# Nanobody mutants against a DUF5318 domain-containing protein

The target was a DUF5318 domain-containing protein from an Acidimicrobiaceae bacterium.

Target sequence: MAIGPATRGLVPDPRPADVDYRLVRQGRLTAFRNGVLARDLVCDAQPMLRRNAHHCGKRTGETCPVCEEYELAHVVYVFGPRLPAHGRCLSAPGELARYDARPGTFAVYTVEVCAACAWNHLVRVSSIGRG

Starting nanobody, numbered sequentially along the chain: QVQLVESGGGLVQAGGSLRLSCAASGITFSIYFVAWYRQDPGKQRALVARIFPGDITIYDDSVKGRFTISRDNAKNTVHLQMNSLKPEDTAVYYCNAQLGPGQQGYWGQGTQVTVSS

A model of the two together, with the target as the first chain:
Amino acid sequence: MAIGPATRGLVPDPRPADVDYRLVRQGRLTAFRNGVLARDLVCDAQPMLRRNAHHCGKRTGETCPVCEEYELAHVVYVFGPRLPAHGRCLSAPGELARYDARPGTFAVYTVEVCAACAWNHLVRVSSIGRG
Amino acid sequence: QVQLVESGGGLVQAGGSLRLSCAASGITFSIYFVAWYRQDPGKQRALVARIFPGDITIYDDSVKGRFTISRDNAKNTVHLQMNSLKPEDTAVYYCNAQLGPGQQGYWGQGTQVTVSS
Repeated sequence: MAIGPATRGLVPDPRPADVDYRLVRQGRLTAFRNGVLARDLVCDAQPMLRRNAHHCGKRTGETCPVCEEYELAHVVYVFGPRLPAHGRCLSAPGELARYDARPGTFAVYTVEVCAACAWNHLVRVSSIGRG
Repeated sequence: QVQLVESGGGLVQAGGSLRLSCAASGITFSIYFVAWYRQDPGKQRALVARIFPGDITIYDDSVKGRFTISRDNAKNTVHLQMNSLKPEDTAVYYCNAQLGPGQQGYWGQGTQVTVSS
């Protein structure tokens, strides 16, 4: 996973229990390129995720693997107790630390998103909190 | 082709238990967010429980301590063990699988749970 200066402090450091999605991503892109997966199955970011990529997303320096025209953004979501079912999108560096200090277990999702074509894929899943 | 098939719903008396199952074909549940949602008449679907890759779980406060979500990777299934059922748990329960936040994902057909007093 590429973490640039703009995302430092938003993404937790890698931990042994984290799930890395690089091989899954490769497999889905291969299936798309071979015609096994339709474009609308890989470019299915819903409007809220696309808006969050514009407003909360952090630049990656990497080009979308589907449209090959636009830069991917990383969007960070937190799920957990007393948070909305669709999660909460984080935009400020200190927000992760606040959740990490709270009782309970919170799942943190780093997602790459092309706001232009709606490609999206998990990059990593992490766990934080004092649960 | 991806299919999610729910089972285990039915009619049960208050205080009883049910075990919902969601079996998947066409995807591997171990890498997906899998969730149970409920829908009351005239309302939007609401999260009941979710299991994440790495077996992190979250629950709605109203079911915490009574419901348990679990995943069986060998059978490619996810379960919701529903104990100490109350009449207010009556709803249609749906299985959902997503490979990331902000996707529509895949949905099952729903299974009715009815808890009589």

All structures and effects here are computational, with prediction rather than an assay deciding each outcome.

## Leucine in place of Ile56

The binder's Ile56, in CDR2, lay against target Ala107 and Ser127. Leucine there was predicted to be helpful, and this mutant became the template, the best design so far and the basis for further mutation. Leu56 touched target Phe79 instead, while binder Gln104 gained hydrogen bonds to target Asp44. The benefit may therefore have been indirect.

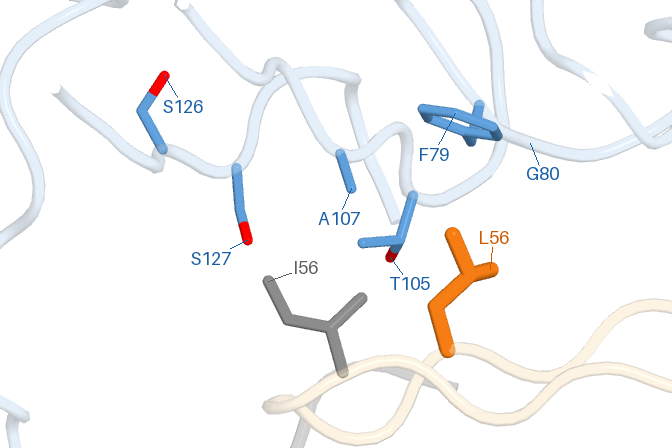
Leucine in place of Ile56 near target Phe79, Ala107 and Ser127, with the old side chain gray, the new one orange and target residues blue. In every panel, a dashed line is a polar contact in that particular model; some don't hold up in repeat predictions, and the text doesn't count them.

## Isoleucine in place of Leu56, methionine in place of Gln98, arginine in place of Leu99

Binder Leu56 touched target Phe79. In CDR3, Gln98 had no lasting contact, and Leu99 rested on target Val24, Arg28 and His121. The modelled interaction got stronger, making this mutant the template.

The nanobody shifted, Ile56 met target Ala107 and Val125 through Ser127, and Met98 made no stable contact. Arg99 formed a salt bridge with target Asp44 and hydrogen bonds to Leu41, Asn120 and Tyr109. These plausibly outweighed repulsion from the adjacent target Arg28, although this mutant alone could not apportion credit.

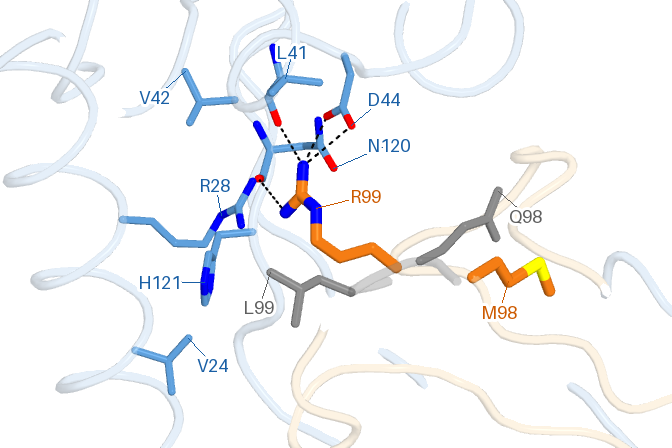
Arginine in place of Leu99 and methionine in place of Gln98, with target Arg28, Leu41, Asp44 and Asn120.

## Valine in place of Ile31

Binder Ile31, in CDR1, contacted target Tyr21 and Val24. Shortening it to valine was predicted to be harmless, and the template was retained. Val31 kept only Val24, suggesting that the tyrosine contact added little.

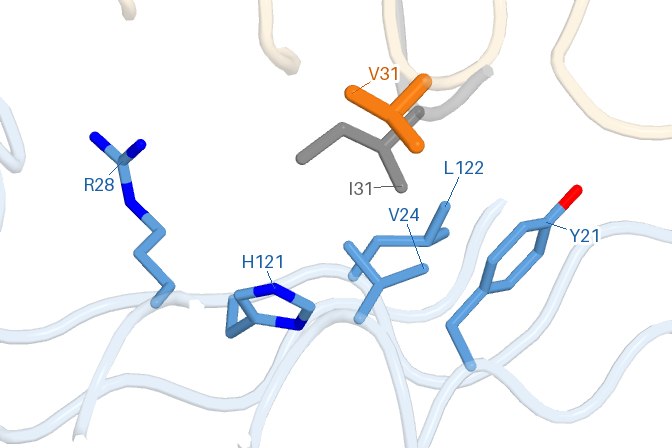
Valine in place of Ile31, with target Tyr21 and Val24.

## Leucine in place of Arg99

Binder Arg99 held the polar network around target Asp44 and Asn120. With leucine restored, the modelled interaction became much weaker. Leu99 only grazed target Arg28 and Leu122, and a salt bridge from binder Asp61 to target Arg82 also disappeared. This isolated reversal supported arginine as the source of the earlier gain, probably through its reach and charge.

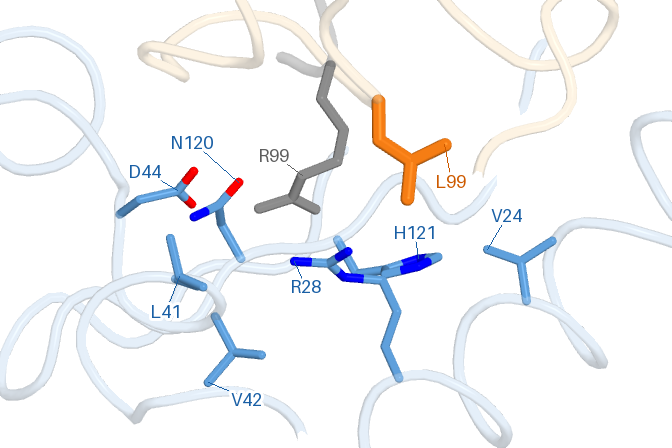
Leucine in place of Arg99, with target Arg28, Asp44 and Asn120.

## Asparagine in place of Pro101

Binder Pro101, in CDR3, sat against target Tyr77 and Tyr109. Asparagine was predicted to be very harmful. It scarcely met either ring, and the binder's Asp61 salt bridge was lost. Proline likely both stiffened the loop and offered a nonpolar surface suited to these aromatics.

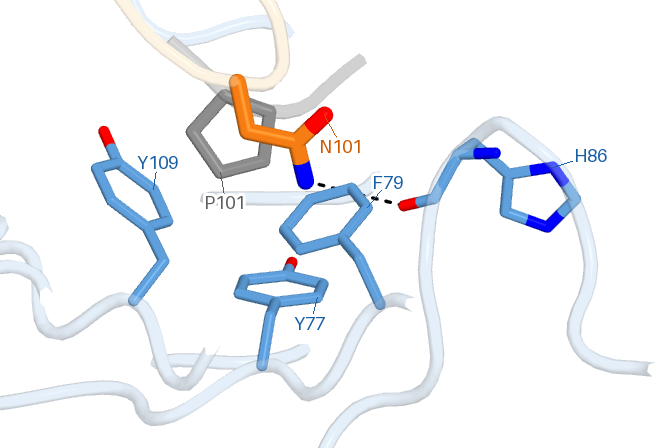
Asparagine in place of Pro101, with target Tyr77 and Tyr109.

## Tyrosine in place of Phe52, glycine in place of Tyr59, proline in place of Arg99

In CDR2, binder Phe52 contacted target Phe79, Ala107 and Val125, and Tyr59 brushed Pro81; binder Arg99 bridged to target Asp44. Together the mutations greatly weakened the modelled interaction.

The nanobody moved, Tyr52 exchanged target Val125 for Tyr109, and Gly59 remained marginal. Pro99 made none of arginine's polar bonds, a likely cause, though the other mutations may have contributed.

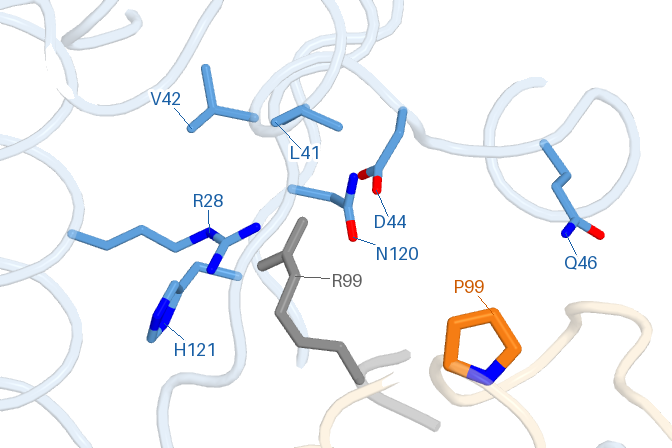
Proline in place of Arg99, with target Arg28, Asp44 and Gln46.

## Leucine in place of Ile31, leucine in place of Ile56, tyrosine in place of Arg99

Binder Ile31 touched target Tyr21 and Val24, Ile56 covered Ala107 and Val125 through Ser127, and Arg99 paired with Asp44. The combination was predicted to be strongly harmful. Both leucines touched less of the target, and Tyr99 offered only a hydrogen bond to target His121. Loss of the salt bridge was again the likeliest explanation.

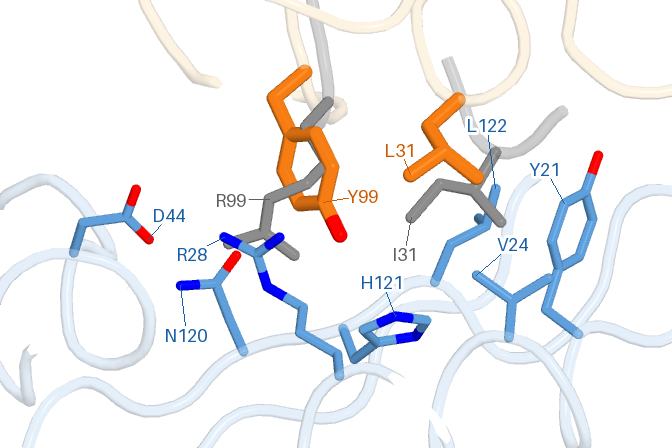
Tyrosine in place of Arg99 and leucine in place of Ile31, with target Val24, Asp44 and His121.

## Methionine in place of Ile58

Binder Ile58, in CDR2, rested on target Phe79 and Gly80. The modelled interaction got weaker with methionine. Met58 kept those contacts and added target Phe106 and Ala107, but framework Leu47 of the binder left target Ala85. The flexible side chain may have fitted less well despite reaching further.

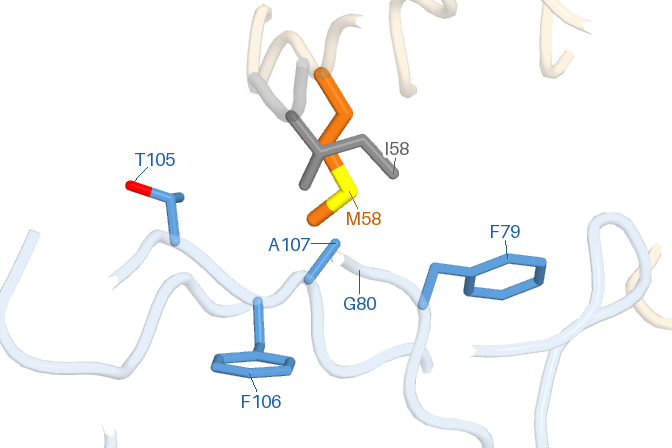
Methionine in place of Ile58, with target Phe79, Gly80, Phe106 and Ala107.

## Phenylalanine in place of Gly54

The backbone of binder Gly54, in CDR2, hydrogen-bonded to target Tyr21. Phenylalanine was predicted to do substantial harm. Its ring met target Ala17, Asp20 and Tyr21, but the hydrogen bond vanished, and binder Ile31, Leu47 and Pro53 lost contacts. The bulk probably displaced a closely fitting loop.

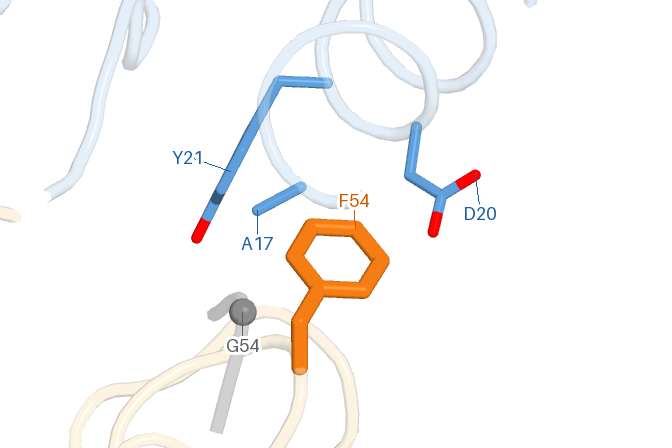
Phenylalanine in place of Gly54, with target Ala17, Asp20 and Tyr21.

## Leucine in place of Ile31, serine in place of Gly54, glycine in place of Pro101

Binder Ile31 and Gly54 both engaged target Tyr21, while Pro101 lay on Tyr77 and Tyr109. A much weaker modelled interaction resulted. Leu31 touched target Val24 and Arg28, and Ser54 preserved the bond to Tyr21, but Gly101 only skimmed the aromatics. This matched the asparagine result at position 101 without isolating the cause.

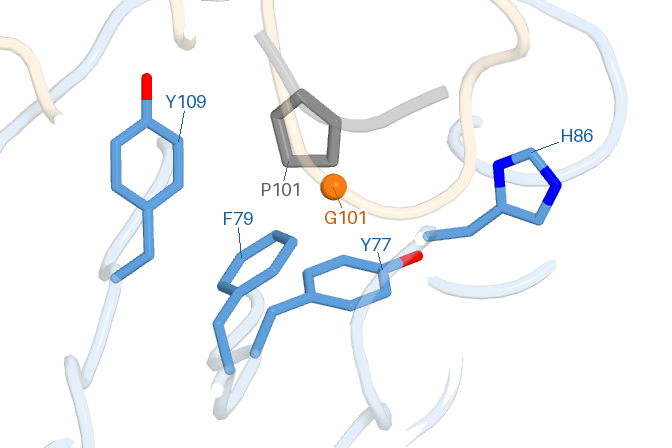
Glycine in place of Pro101, with target Tyr77, Phe79 and Tyr109.

## Proline in place of Phe52

Binder Phe52 filled a nonpolar patch of target Phe79, Ala107 and Val125. Proline was predicted to be severely harmful. It made only glancing contact with target Tyr21 and Tyr109, and the nanobody repositioned. Losing the large ring and constraining the backbone could both have mattered.

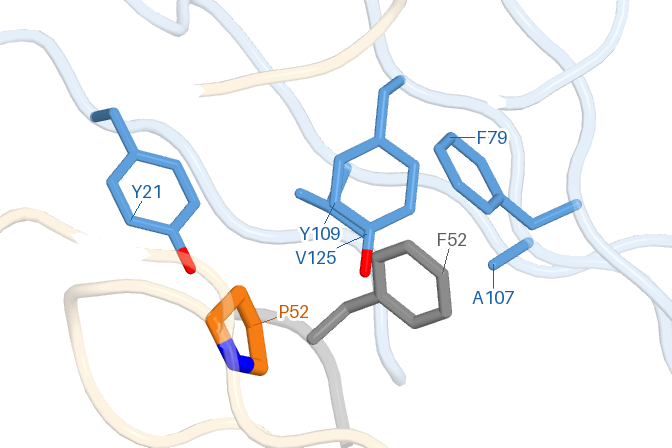
Proline in place of Phe52, with target Phe79, Ala107 and Val125.

## Tyrosine in place of Phe33, tyrosine in place of Arg50, threonine in place of Gly100

Binder Phe33 (CDR1) contacted target Phe79 and Tyr109, Arg50 (CDR2) bonded to the Ala85 backbone, and Gly100 (CDR3) brushed Tyr109. In this mutant the modelled interaction weakened. Both tyrosines preserved their predecessors' contacts and Thr100 bonded to target Asn120, although binder Leu47 left target Ala85. The contacts identified no clear cause.

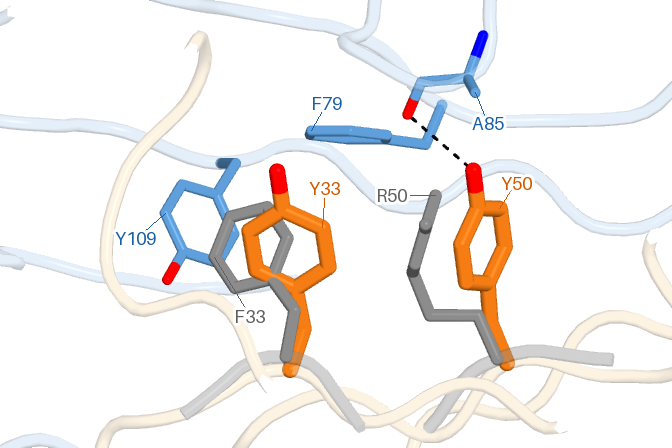
Tyrosine in place of both Phe33 and Arg50, with target Phe79, Ala85 and Tyr109.

## Methionine in place of Phe33

Binder Phe33 lay against target Phe79 and Tyr109. Methionine was predicted to be helpful and was carried forward in a new template. Met33 kept both partners, and binder Phe52 gained contact with target Tyr109. The slimmer side chain may have let the surrounding rings settle more closely.

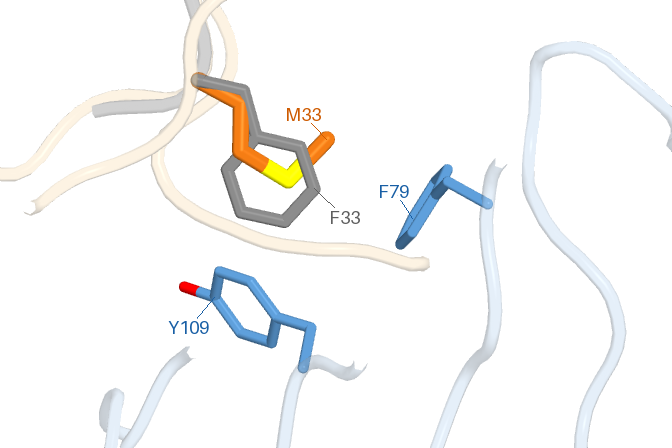
Methionine in place of Phe33, with target Phe79 and Tyr109.

## Proline in place of Ile56

Binder Ile56 spanned target Ala107 and Val125 through Ser127. Proline left the modelled interaction essentially unchanged and was not adopted. Pro56 touched only Val125, while the backbone of binder Pro53 gained a hydrogen bond to target Tyr21. Broad contact at position 56 thus appeared dispensable.

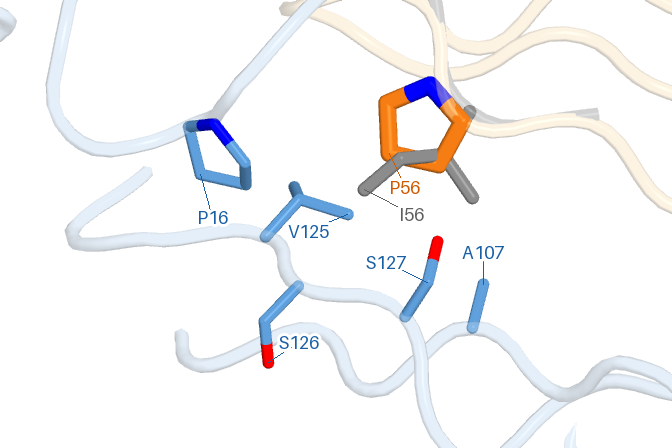
Proline in place of Ile56, with target Ala107, Val125, Ser126 and Ser127.

## Phenylalanine in place of Pro53, arginine in place of Gly100, leucine in place of Gly102

Binder Pro53 (CDR2) touched target Tyr21, Leu122 and Val125, Gly100 lay near Tyr109, and Gly102 (CDR3) shared a backbone hydrogen bond with Gln46. These mutations were predicted to be very harmful in combination.

Arg100 formed a salt bridge with target Asp44, and Leu102 reached Met48, Leu49, Tyr77 and His86. However, Phe53 lost target Leu122 and Val125, and binder Gly54 lost its bond to Tyr21. The added bulk may have distorted the loops, but no single mutation could be blamed.

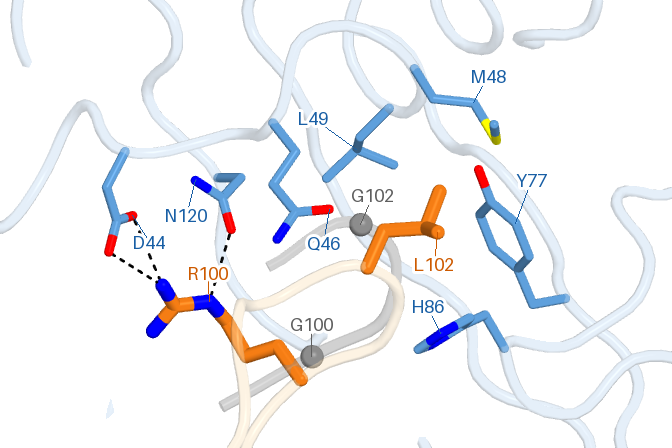
Leucine in place of Gly102 and arginine in place of Gly100, with target Asp44, Gln46, Leu49 and Asn120.

## Tyrosine in place of Arg50

Binder Arg50 hydrogen-bonded to the backbone of target Ala85. On its own, tyrosine was predicted to be harmless, and the template stayed. Tyr50 kept the bond and also touched target Phe79, so positive charge seemed unnecessary here.

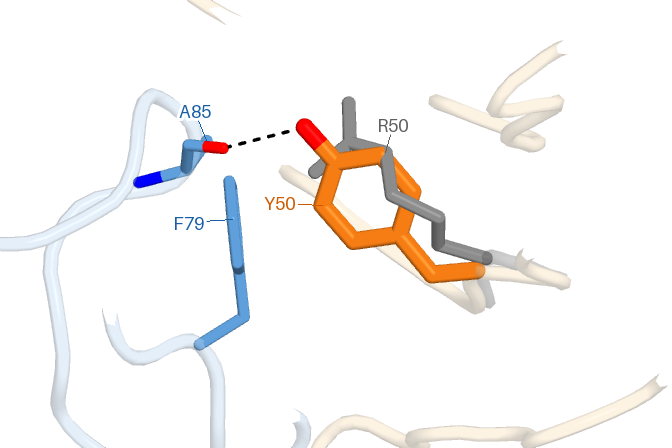
Tyrosine in place of Arg50, with target Phe79 and Ala85.

## Isoleucine in place of Gly100

Binder Gly100 made only faint contact with target Tyr109. With isoleucine, the modelled interaction got far weaker. Ile100 met target Val111 and Asn120, but neighboring binder Arg99 lost its contact with target Arg28 and its bond to the Asn120 backbone. Glycine probably allowed the loop shape that positioned this arginine, consistent with the weaker predictions for the mutants containing Thr100 or Arg100.

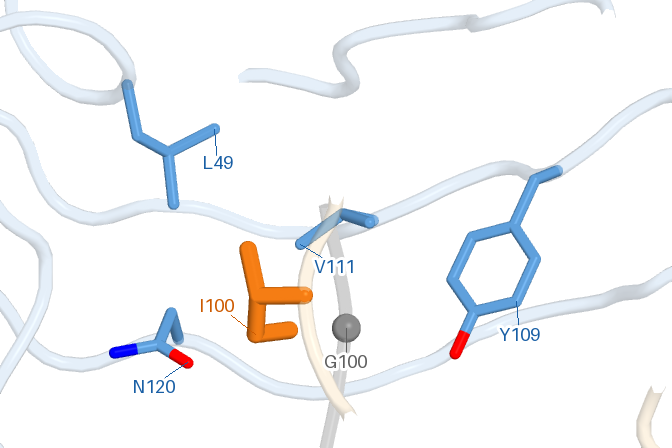
Isoleucine in place of Gly100, with target Tyr109, Val111 and Asn120.

## The final design

The best design carried methionine in place of Phe33, methionine in place of Gln98 and arginine in place of Leu99. Its modelled interaction was much stronger than that of the starting nanobody, and its interface was predicted with confidence. Met98 had no demonstrated role.

Final sequence: QVQLVESGGGLVQAGGSLRLSCAASGITFSIYMVAWYRQDPGKQRALVARIFPGDITIYDDSVKGRFTISRDNAKNTVHLQMNSLKPEDTAVYYCNAMRGPGQQGYWGQGTQVTVSS

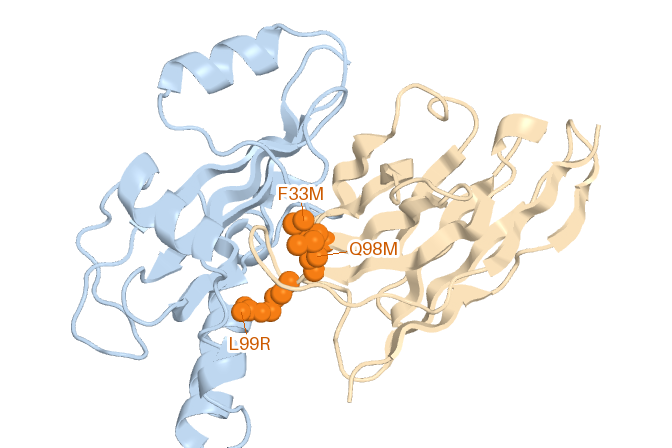
The final complex, with the target pale blue, the binder pale orange and side chains that differ from the start as orange spheres.

## What the predictions favored

The predictions favored a binder with arginine at position 99, reaching target Asp44 and Asn120, beside nonpolar side chains covering the target's aromatic surface. These were Met33 on target Phe79 and Tyr109, Phe52 on those rings plus Ala107 and Val125, Ile58 on Phe79, and Pro101 on Tyr77, Phe79 and Tyr109. Glycine was preferred at binder positions 54 and 100, apparently to keep the loops close-fitting.

The binder tolerated valine at 31, proline at 56 and, at 50, a tyrosine that kept the hydrogen bond to target Ala85. The predictions argued against removing Arg99, Phe52 or Pro101, putting methionine at 58, or adding bulk at 54 or 100. Extra contacts often failed to help when established ones were lost.